Point mutations in a nanobody against a Vibrio helicase

Target, a helicase from Vibrio (possibly a single domain of it): MGLELADKQFLRSVADLVVNNPELAKQFFNSPKIDGMNIFDPLLPLIEFLKAADEPIPMEELIELIKKISDSEIKEIFITALNMSQKDA

Starting nanobody, numbered sequentially along the chain, not by an antibody scheme: EVQLQASGGGLVQPGGSLRLSCAASGIISRILAMSWYRQAPGKQREVVATILSNGGTPYQDSVEGRFTISRDMAKNTVYLQMNSLKPEDTAVYFCNAFLSSSGKNNYWGQGTQVTVSS

This is the structural model for those sequences.
Amino acid sequence: MGLELADKQFLRSVADLVVNNPELAKQFFNSPKIDGMNIFDPLLPLIEFLKAADEPIPMEELIELIKKISDSEIKEIFITALNMSQKDA
Amino acid sequence: EVQLQASGGGLVQPGGSLRLSCAASGIISRILAMSWYRQAPGKQREVVATILSNGGTPYQDSVEGRFTISRDMAKNTVYLQMNSLKPEDTAVYFCNAFLSSSGKNNYWGQGTQVTVSS
């Protein structure tokens, strides 16, 4: 199942939020608006971690979950966001 | 479904400012994100800035510090304040909304031309 351009860009925006402000990402994923959306299926372990984690959210565990994303296209989006957050863009 | 009305484009000298507006109507309660994209001649459409429903605002590196995306919740309108404009910012700018939906997720407004020329 391929992602359209705008789907990828939406996920990139979410990925940027996750890696740069994981506490705000936790708030985003606690919204009932996202319930049942299939685009998030490969991210469910990451999302459940964010929702359950105490603040400040441990980045080491977050990074490990990013590496375990099952969809290769979505994984690349999140890895790219992570690499950008660790370097000057 | 939503309808998006973009406006605010124009011609400006380098260093100038413009503010783009994108008004949303329809089933706006399902909007998860609103974004500005741009497309220069001969180039692929690219995201410039996004505002997520809970306030996160990621930017493309080339515009960070110069562009600000914001939202007026009462008017259901998203703005892109563009300062310190450069010739490389010249493009058609498009507004996009991404909805929480089992069907179509992406909705687009019409383009608005921004031209930065000395």

All structures and effects described here are computed predictions, not measurements, and real binding may differ.

1. The first mutant carries F98Y in CDR3, where the original phenylalanine lies against the target's helical residues D7 and F10. The variant's predicted affinity rises above that of the starting design. Y98 keeps both contacts and adds a hydrogen bond to target D7. Tyrosine preserves the aromatic ring, and the likely gain comes from its hydroxyl, which offers the nearby carboxylate a polar partner. F98Y is carried forward, and this mutant becomes the current lead.

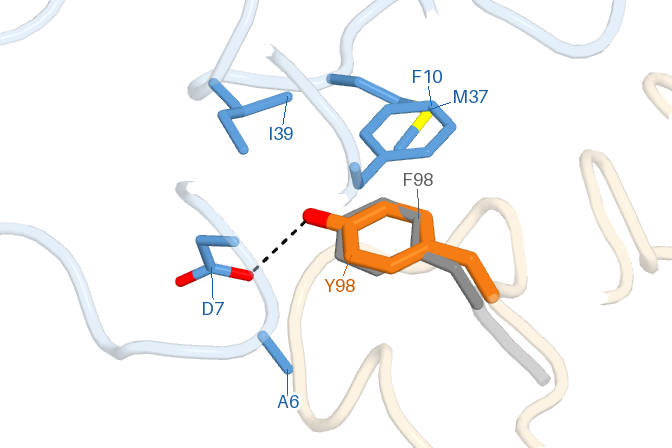
F98Y beside target D7 and F10, with the old side chain in gray, the new one in orange and target residues in blue. Dashes in these pictures mark polar contacts in a single prediction; the discussion ignores those that don't recur across predictions.

2. L52Y alters a CDR2 leucine that rests against two hydrophobic target residues, L17 and F28. Per the model, the mutation severely impairs recognition of the target. No reliable binding arrangement emerges, so there are no new contacts to interpret. A plausible explanation is that the space suits a compact aliphatic side chain and cannot take a longer, rigid ring with a polar tip. L52 is retained.

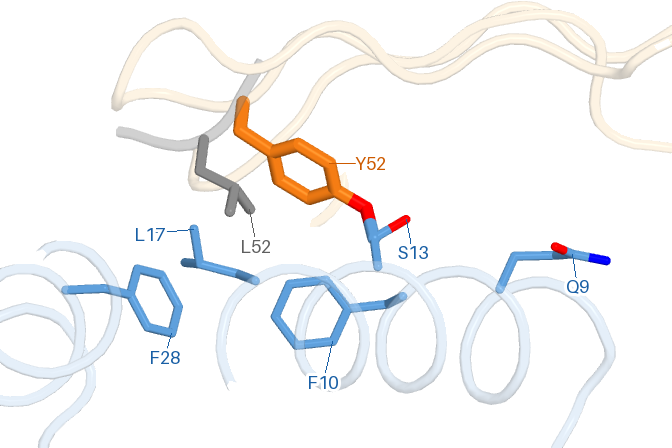
L52Y with target F10, S13, L17 and F28.

3. S29W places a large aromatic residue in CDR1, at a serine whose backbone forms a hydrogen bond to target K33. With this mutation, predicted binding gets worse than in the current lead. W29 only grazes K33, the backbone hydrogen bond is gone, and binder L32 loses contact with target I34. The indole finds almost no surface to cover and appears to unsettle the loop instead. The serine stays.

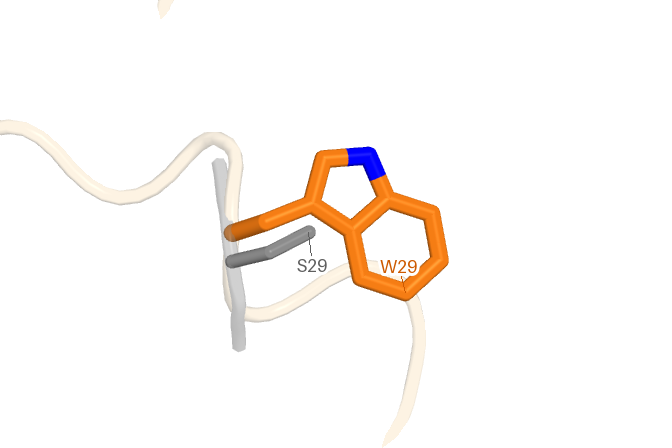
S29W, with no target residue near enough to be drawn.

4. Y98V shortens the CDR3 tyrosine that touches target D7 and F10 and donates a hydrogen bond to D7. Grafting it onto the current lead is predicted to loosen the grip on the target drastically. The model cannot place this mutant on the target with confidence. Valine is hydrophobic but has neither the ring nor the hydroxyl, and it probably leaves a gap beside F10. Y98 is kept.

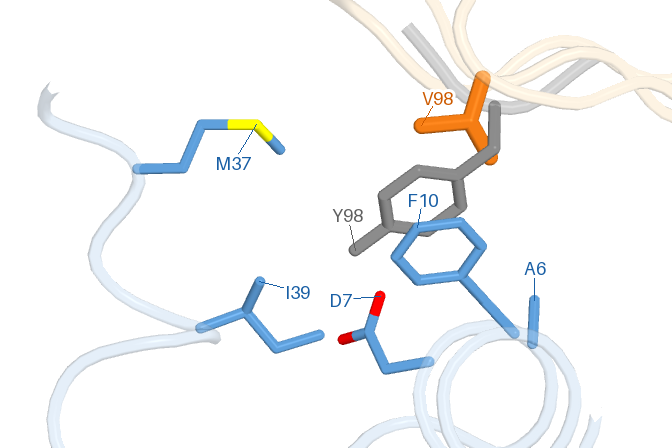
Y98V laid onto the earlier design's pose, near target A6, D7 and F10.

5. Y98N replaces the same tyrosine, the partner of target D7 and F10, with a small polar amide. The binder carrying it is expected to underperform the current lead by a wide margin. Again, the predicted complex is too uncertain to interpret. Asparagine can donate hydrogen bonds, but it is much shorter than tyrosine and offers little nonpolar surface. Polarity alone thus seems unable to stand in for the ring, and the mutation is dropped.

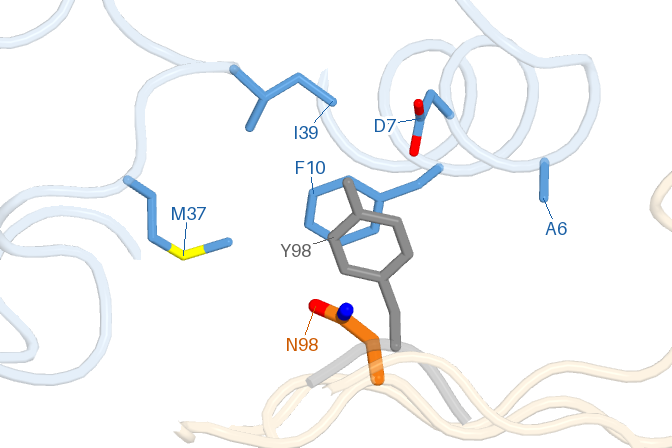
Y98N superimposed on the earlier design's pose, with target A6, D7 and F10.

6. S53T adds a methyl group to a CDR2 serine that makes only marginal contact with target F28 and K33. In the prediction, this variant performs worse against the target than the current lead. T53 still brushes F28 but no longer K33, and in CDR3, binder S100 loses its contact with target M37. Branching close to the backbone may shift the loop, although these small contact changes do not clearly explain the loss. S53 remains.

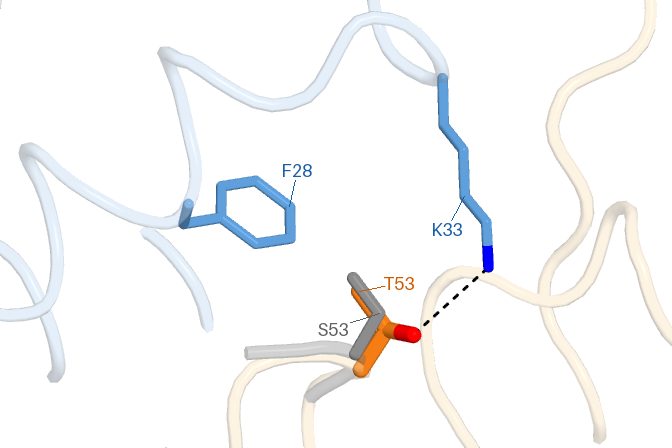
S53T next to target F28 and K33.

7. T50F changes a CDR2 threonine that sits against target S13 and forms a hydrogen bond with it. The variant's computed affinity sinks below that of the current lead. F50 reaches target Q9, F10 and S13, but the hydrogen bond disappears, as does the contact between binder L32 and target I34. Touching more residues evidently need not help: the ring probably removes a useful hydroxyl from a polar stretch of helix. The lead keeps T50.

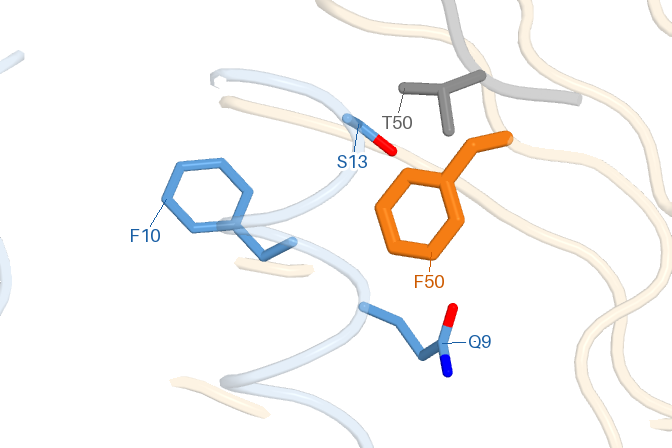
T50F with target Q9, F10 and S13.

8. G56W introduces an indole at a CDR2 glycine that only skims target L17 and L24. Per the model, it greatly enhances recognition of the target. W56 lies against target D16, L17, N20, N21 and L24 and forms a hydrogen bond to D16, while binder S100 gives up a packing contact with target K33. Tryptophan seems well matched to this previously underused patch, since its broad face can cover the two leucines while its ring NH can serve the aspartate. G56W joins F98Y in the new current lead.

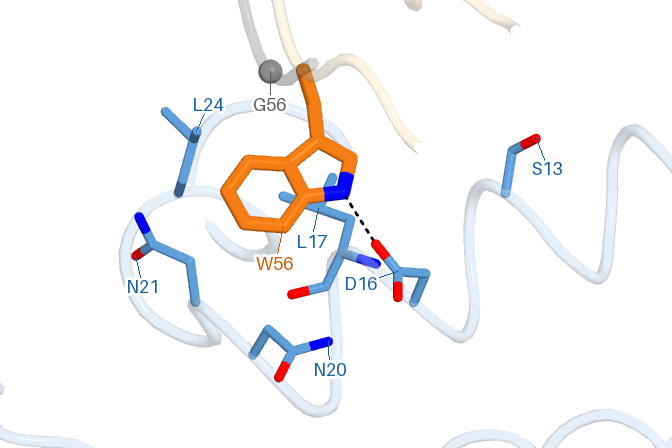
G56W among target D16, L17, N20, N21 and L24.

9. N54D puts a negative charge on a CDR2 asparagine that rests against target F28. Here, modelled binding gets worse relative to the current lead. D54 touches target L24 as well as F28; binder L52 gains contact with target F10, and binder N106 gains a hydrogen bond to target D7. However, binder W56 loses target N21 and L24, and binder P58 loses target D16. A carboxylate is probably costly beside two hydrophobic residues, and it appears to disturb the seating of the tryptophan. N54 is retained.

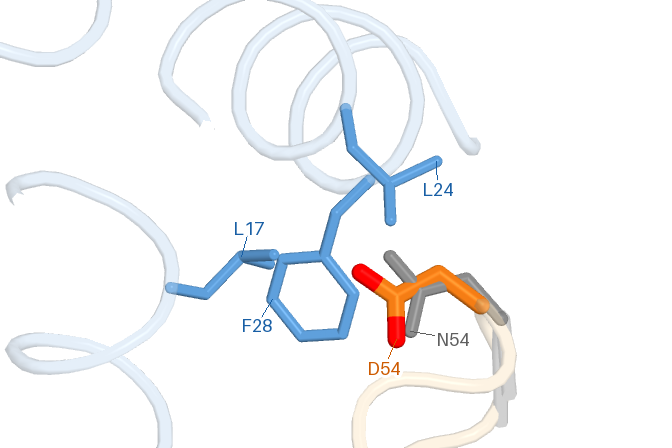
N54D near target L17, L24 and F28.

10. L32R replaces a CDR1 leucine that nestles among target F10, K33 and M37. Grafting it onto the current lead is expected to weaken its hold on the target sharply. R32 keeps those contacts, adds target I34 and forms a hydrogen bond to the K33 backbone. Binder L52 also gains target F10, while binder S29 loses its backbone hydrogen bond to K33. The contacts alone do not account for so large a drop. The likely cost is a positive charge placed in a mostly nonpolar site next to a lysine, and the leucine stays.

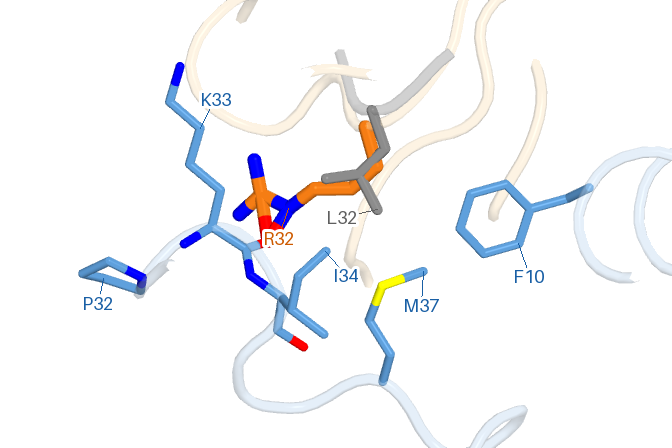
L32R with target F10, K33, I34 and M37.

11. S53D introduces a carboxylate at the CDR2 serine that lightly brushes target F28 and K33. This mutant is predicted to roughly match the current lead in binding the target. D53 leans against K33 and forms a salt bridge with it, and binder I31 gains a backbone hydrogen bond to the same lysine. The charges are complementary, but a salt bridge at the edge of an interface may only repay the cost of stripping water from both partners. With no clear gain, the mutation is not carried forward.

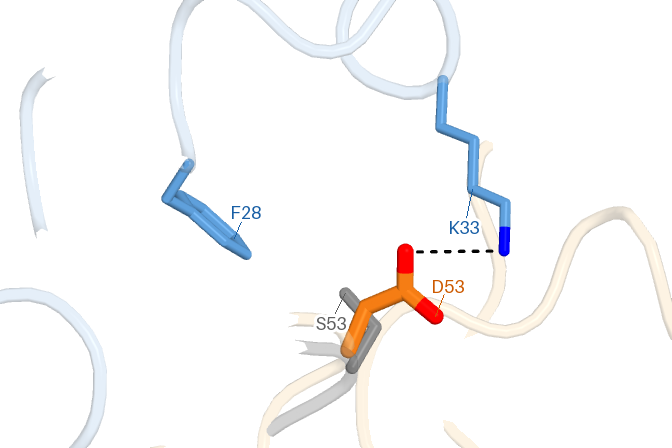
S53D beside target F28 and K33.

12. S53Q gives the same serine, with its faint contacts to target F28 and K33, a longer neutral side chain. Against the target, the variant is computed to perform worse than the current lead. Q53 and binder L52 both settle against F28, but Q53 does not engage K33. The added contacts do not explain the decline. Taken with S53T and S53D, the result suggests that extra bulk here carries a cost, which only the aspartate's charge pairing offsets. S53 is kept.

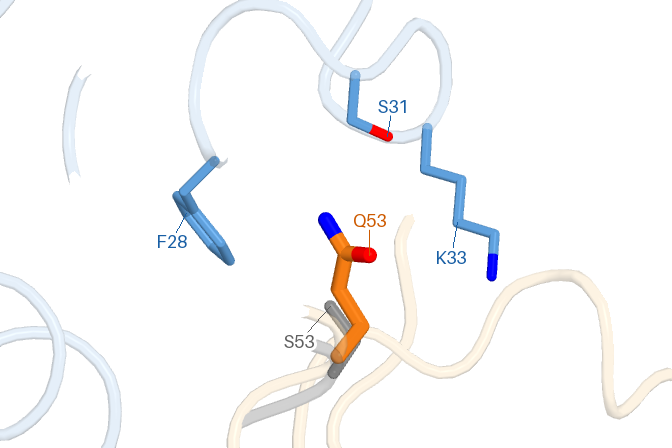
S53Q with target F28, S31 and K33.

13. N54F offers an aromatic ring in place of the CDR2 asparagine that adjoins target F28. The variant's predicted affinity falls far below that of the current lead. The model finds no trustworthy arrangement for the complex. Although the neighboring target surface is hydrophobic, the ring may be too large, or the loop may depend on asparagine for its shape. Together with N54D, this points to a preference for a small, neutral residue, and N54 stays.

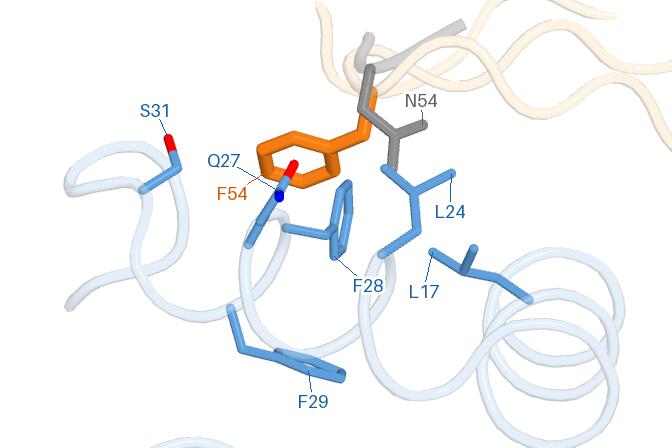
N54F laid onto the earlier design's pose, near target L17, L24 and F28.

14. T50L alters the CDR2 threonine, which in the current lead touches target S13 and forms a hydrogen bond to target Q9. Per the model, the mutation strongly impairs recognition. L50 keeps the S13 contact but cannot make the hydrogen bond. The backbone bond to target K33 passes from binder S29 to I31, binder L52 gains target F10, and binder P58 loses target D16. As with T50F, a larger nonpolar residue replaces a hydroxyl, which suggests that the small polar side chain matters. T50 is retained.

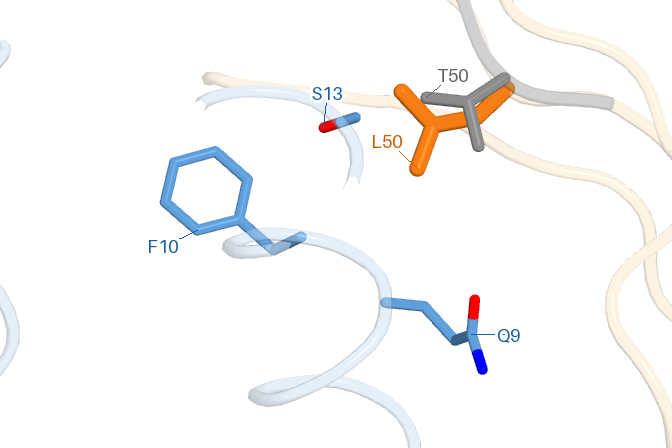
T50L against target Q9, F10 and S13.

15. Y98L substitutes a large aliphatic residue for the CDR3 tyrosine, which now contacts target A6, D7 and F10 and keeps its hydrogen bond to D7. With leucine here, predicted binding gets much worse than in the current lead. No dependable binding mode is found. Valine, asparagine and leucine all fare badly, whereas the original phenylalanine supports an interface. The flat aromatic ring therefore seems to be the main requirement, with the hydroxyl an added benefit. Y98 remains.

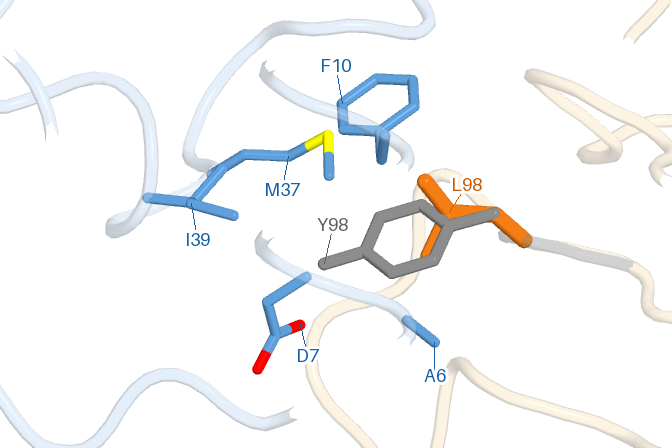
Y98L placed on the earlier design's pose, beside target A6, D7 and F10.

16. S100Y enlarges a CDR3 serine that forms a hydrogen bond to the backbone of target K33 and touches target M37. Grafting it onto the current lead loosens the modelled grip considerably. Y100 lies against K33 and M37 but lacks the backbone bond. Farther away, binder W56 loses its hydrogen bond to target D16 and its contact with L24, and binder Y98 loses target A6. The bulky ring probably props the binder away from its best fit, so the mutation is discarded.

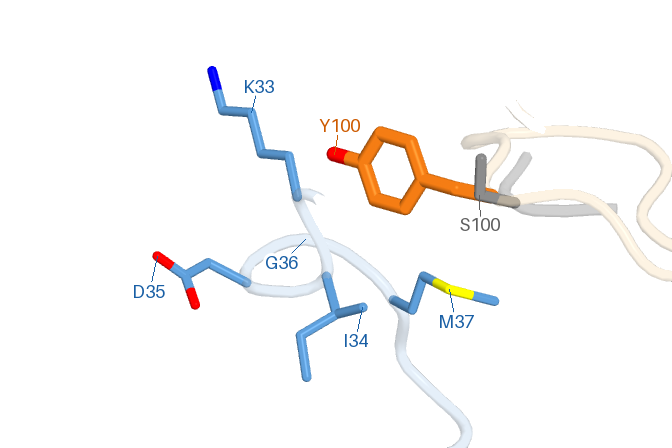
S100Y with target K33, I34, D35, G36 and M37.

17. N105S trims a CDR3 asparagine that has only a glancing contact with target M37. The binder carrying it is expected to bind about as well as the current lead. S105 makes no consistent contact with the target. The position appears peripheral, so exchanging one small polar residue for another changes little. The lead keeps N105.

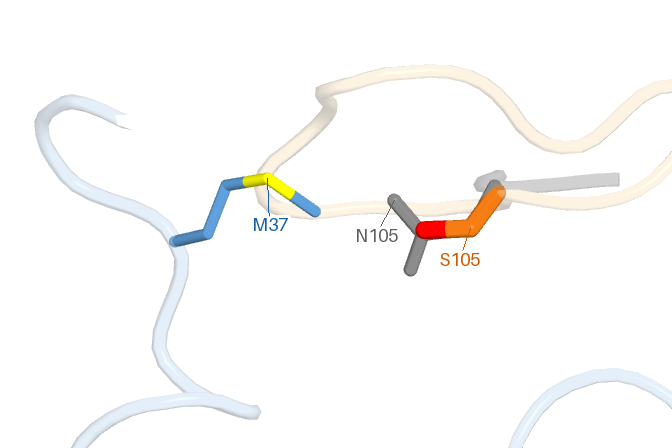
N105S near target M37.

18. S100W puts an indole in place of the CDR3 serine that bonds to the target's K33 backbone and adjoins M37. In the prediction, this variant performs far worse against the target than the current lead. W100 touches M37, but the hydrogen bond is lost and the binder shifts on the target. Binder W56 separates from target D16, losing that hydrogen bond too, and framework Y37 loses target L5. As with tyrosine, a large ring here seems to disrupt distant parts of the interface. S100 is kept.

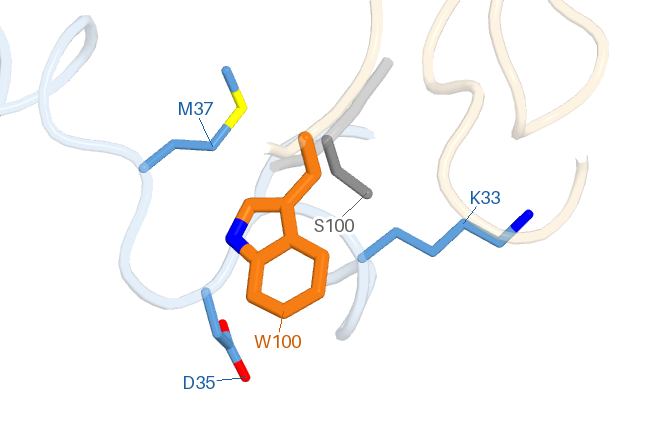
S100W beside target K33, D35 and M37.

The best design overall is G56W/F98Y, which is predicted to bind far better than the starting nanobody and has a confidently modelled interface.

Final sequence: EVQLQASGGGLVQPGGSLRLSCAASGIISRILAMSWYRQAPGKQREVVATILSNGWTPYQDSVEGRFTISRDMAKNTVYLQMNSLKPEDTAVYFCNAYLSSSGKNNYWGQGTQVTVSS

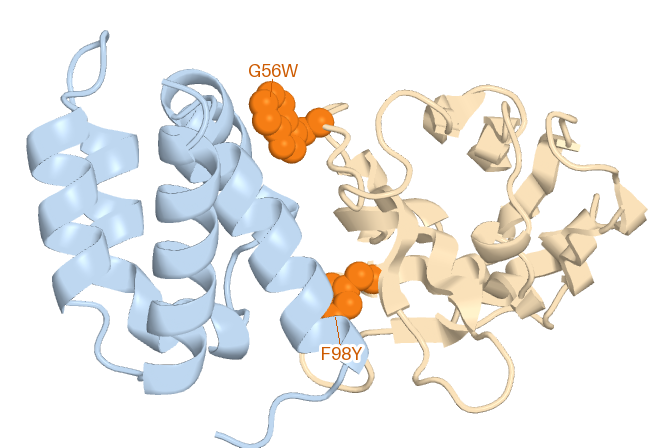
The whole final complex, with the target in pale blue, the binder in pale orange and the side chains changed by G56W/F98Y as orange spheres.

For this target, the predictions favor two aromatic anchors that each also donate a hydrogen bond to an aspartate. Tyrosine at binder position 98 covers target A6, D7 and F10 and bonds to D7, while tryptophan at 56 covers the patch around target L17 and L24 and bonds to D16. Leucines at binder 32 and 52 suit the nonpolar surfaces at target F10 and M37 and at L17, respectively. Small, neutral polar residues are favored at binder T50, facing target Q9 and S13, at N54, beside target F28, and at S100, which bonds to the target's K33 backbone. Framework residues Y37, R45 and V47 also meet target L5 or Q9, but their preferences are untested.

The predictions argue against a nonaromatic residue at binder position 98, large rings at 29, 52, 54 or 100, bulky nonpolar residues at 50, a positive charge at 32 and a negative one at 54. Position 53 tolerates aspartate but not threonine or glutamine, and 105 tolerates serine, neither with a clear gain. Added bulk is favored where it fills open surface with matching chemistry and leaves the main anchors in place.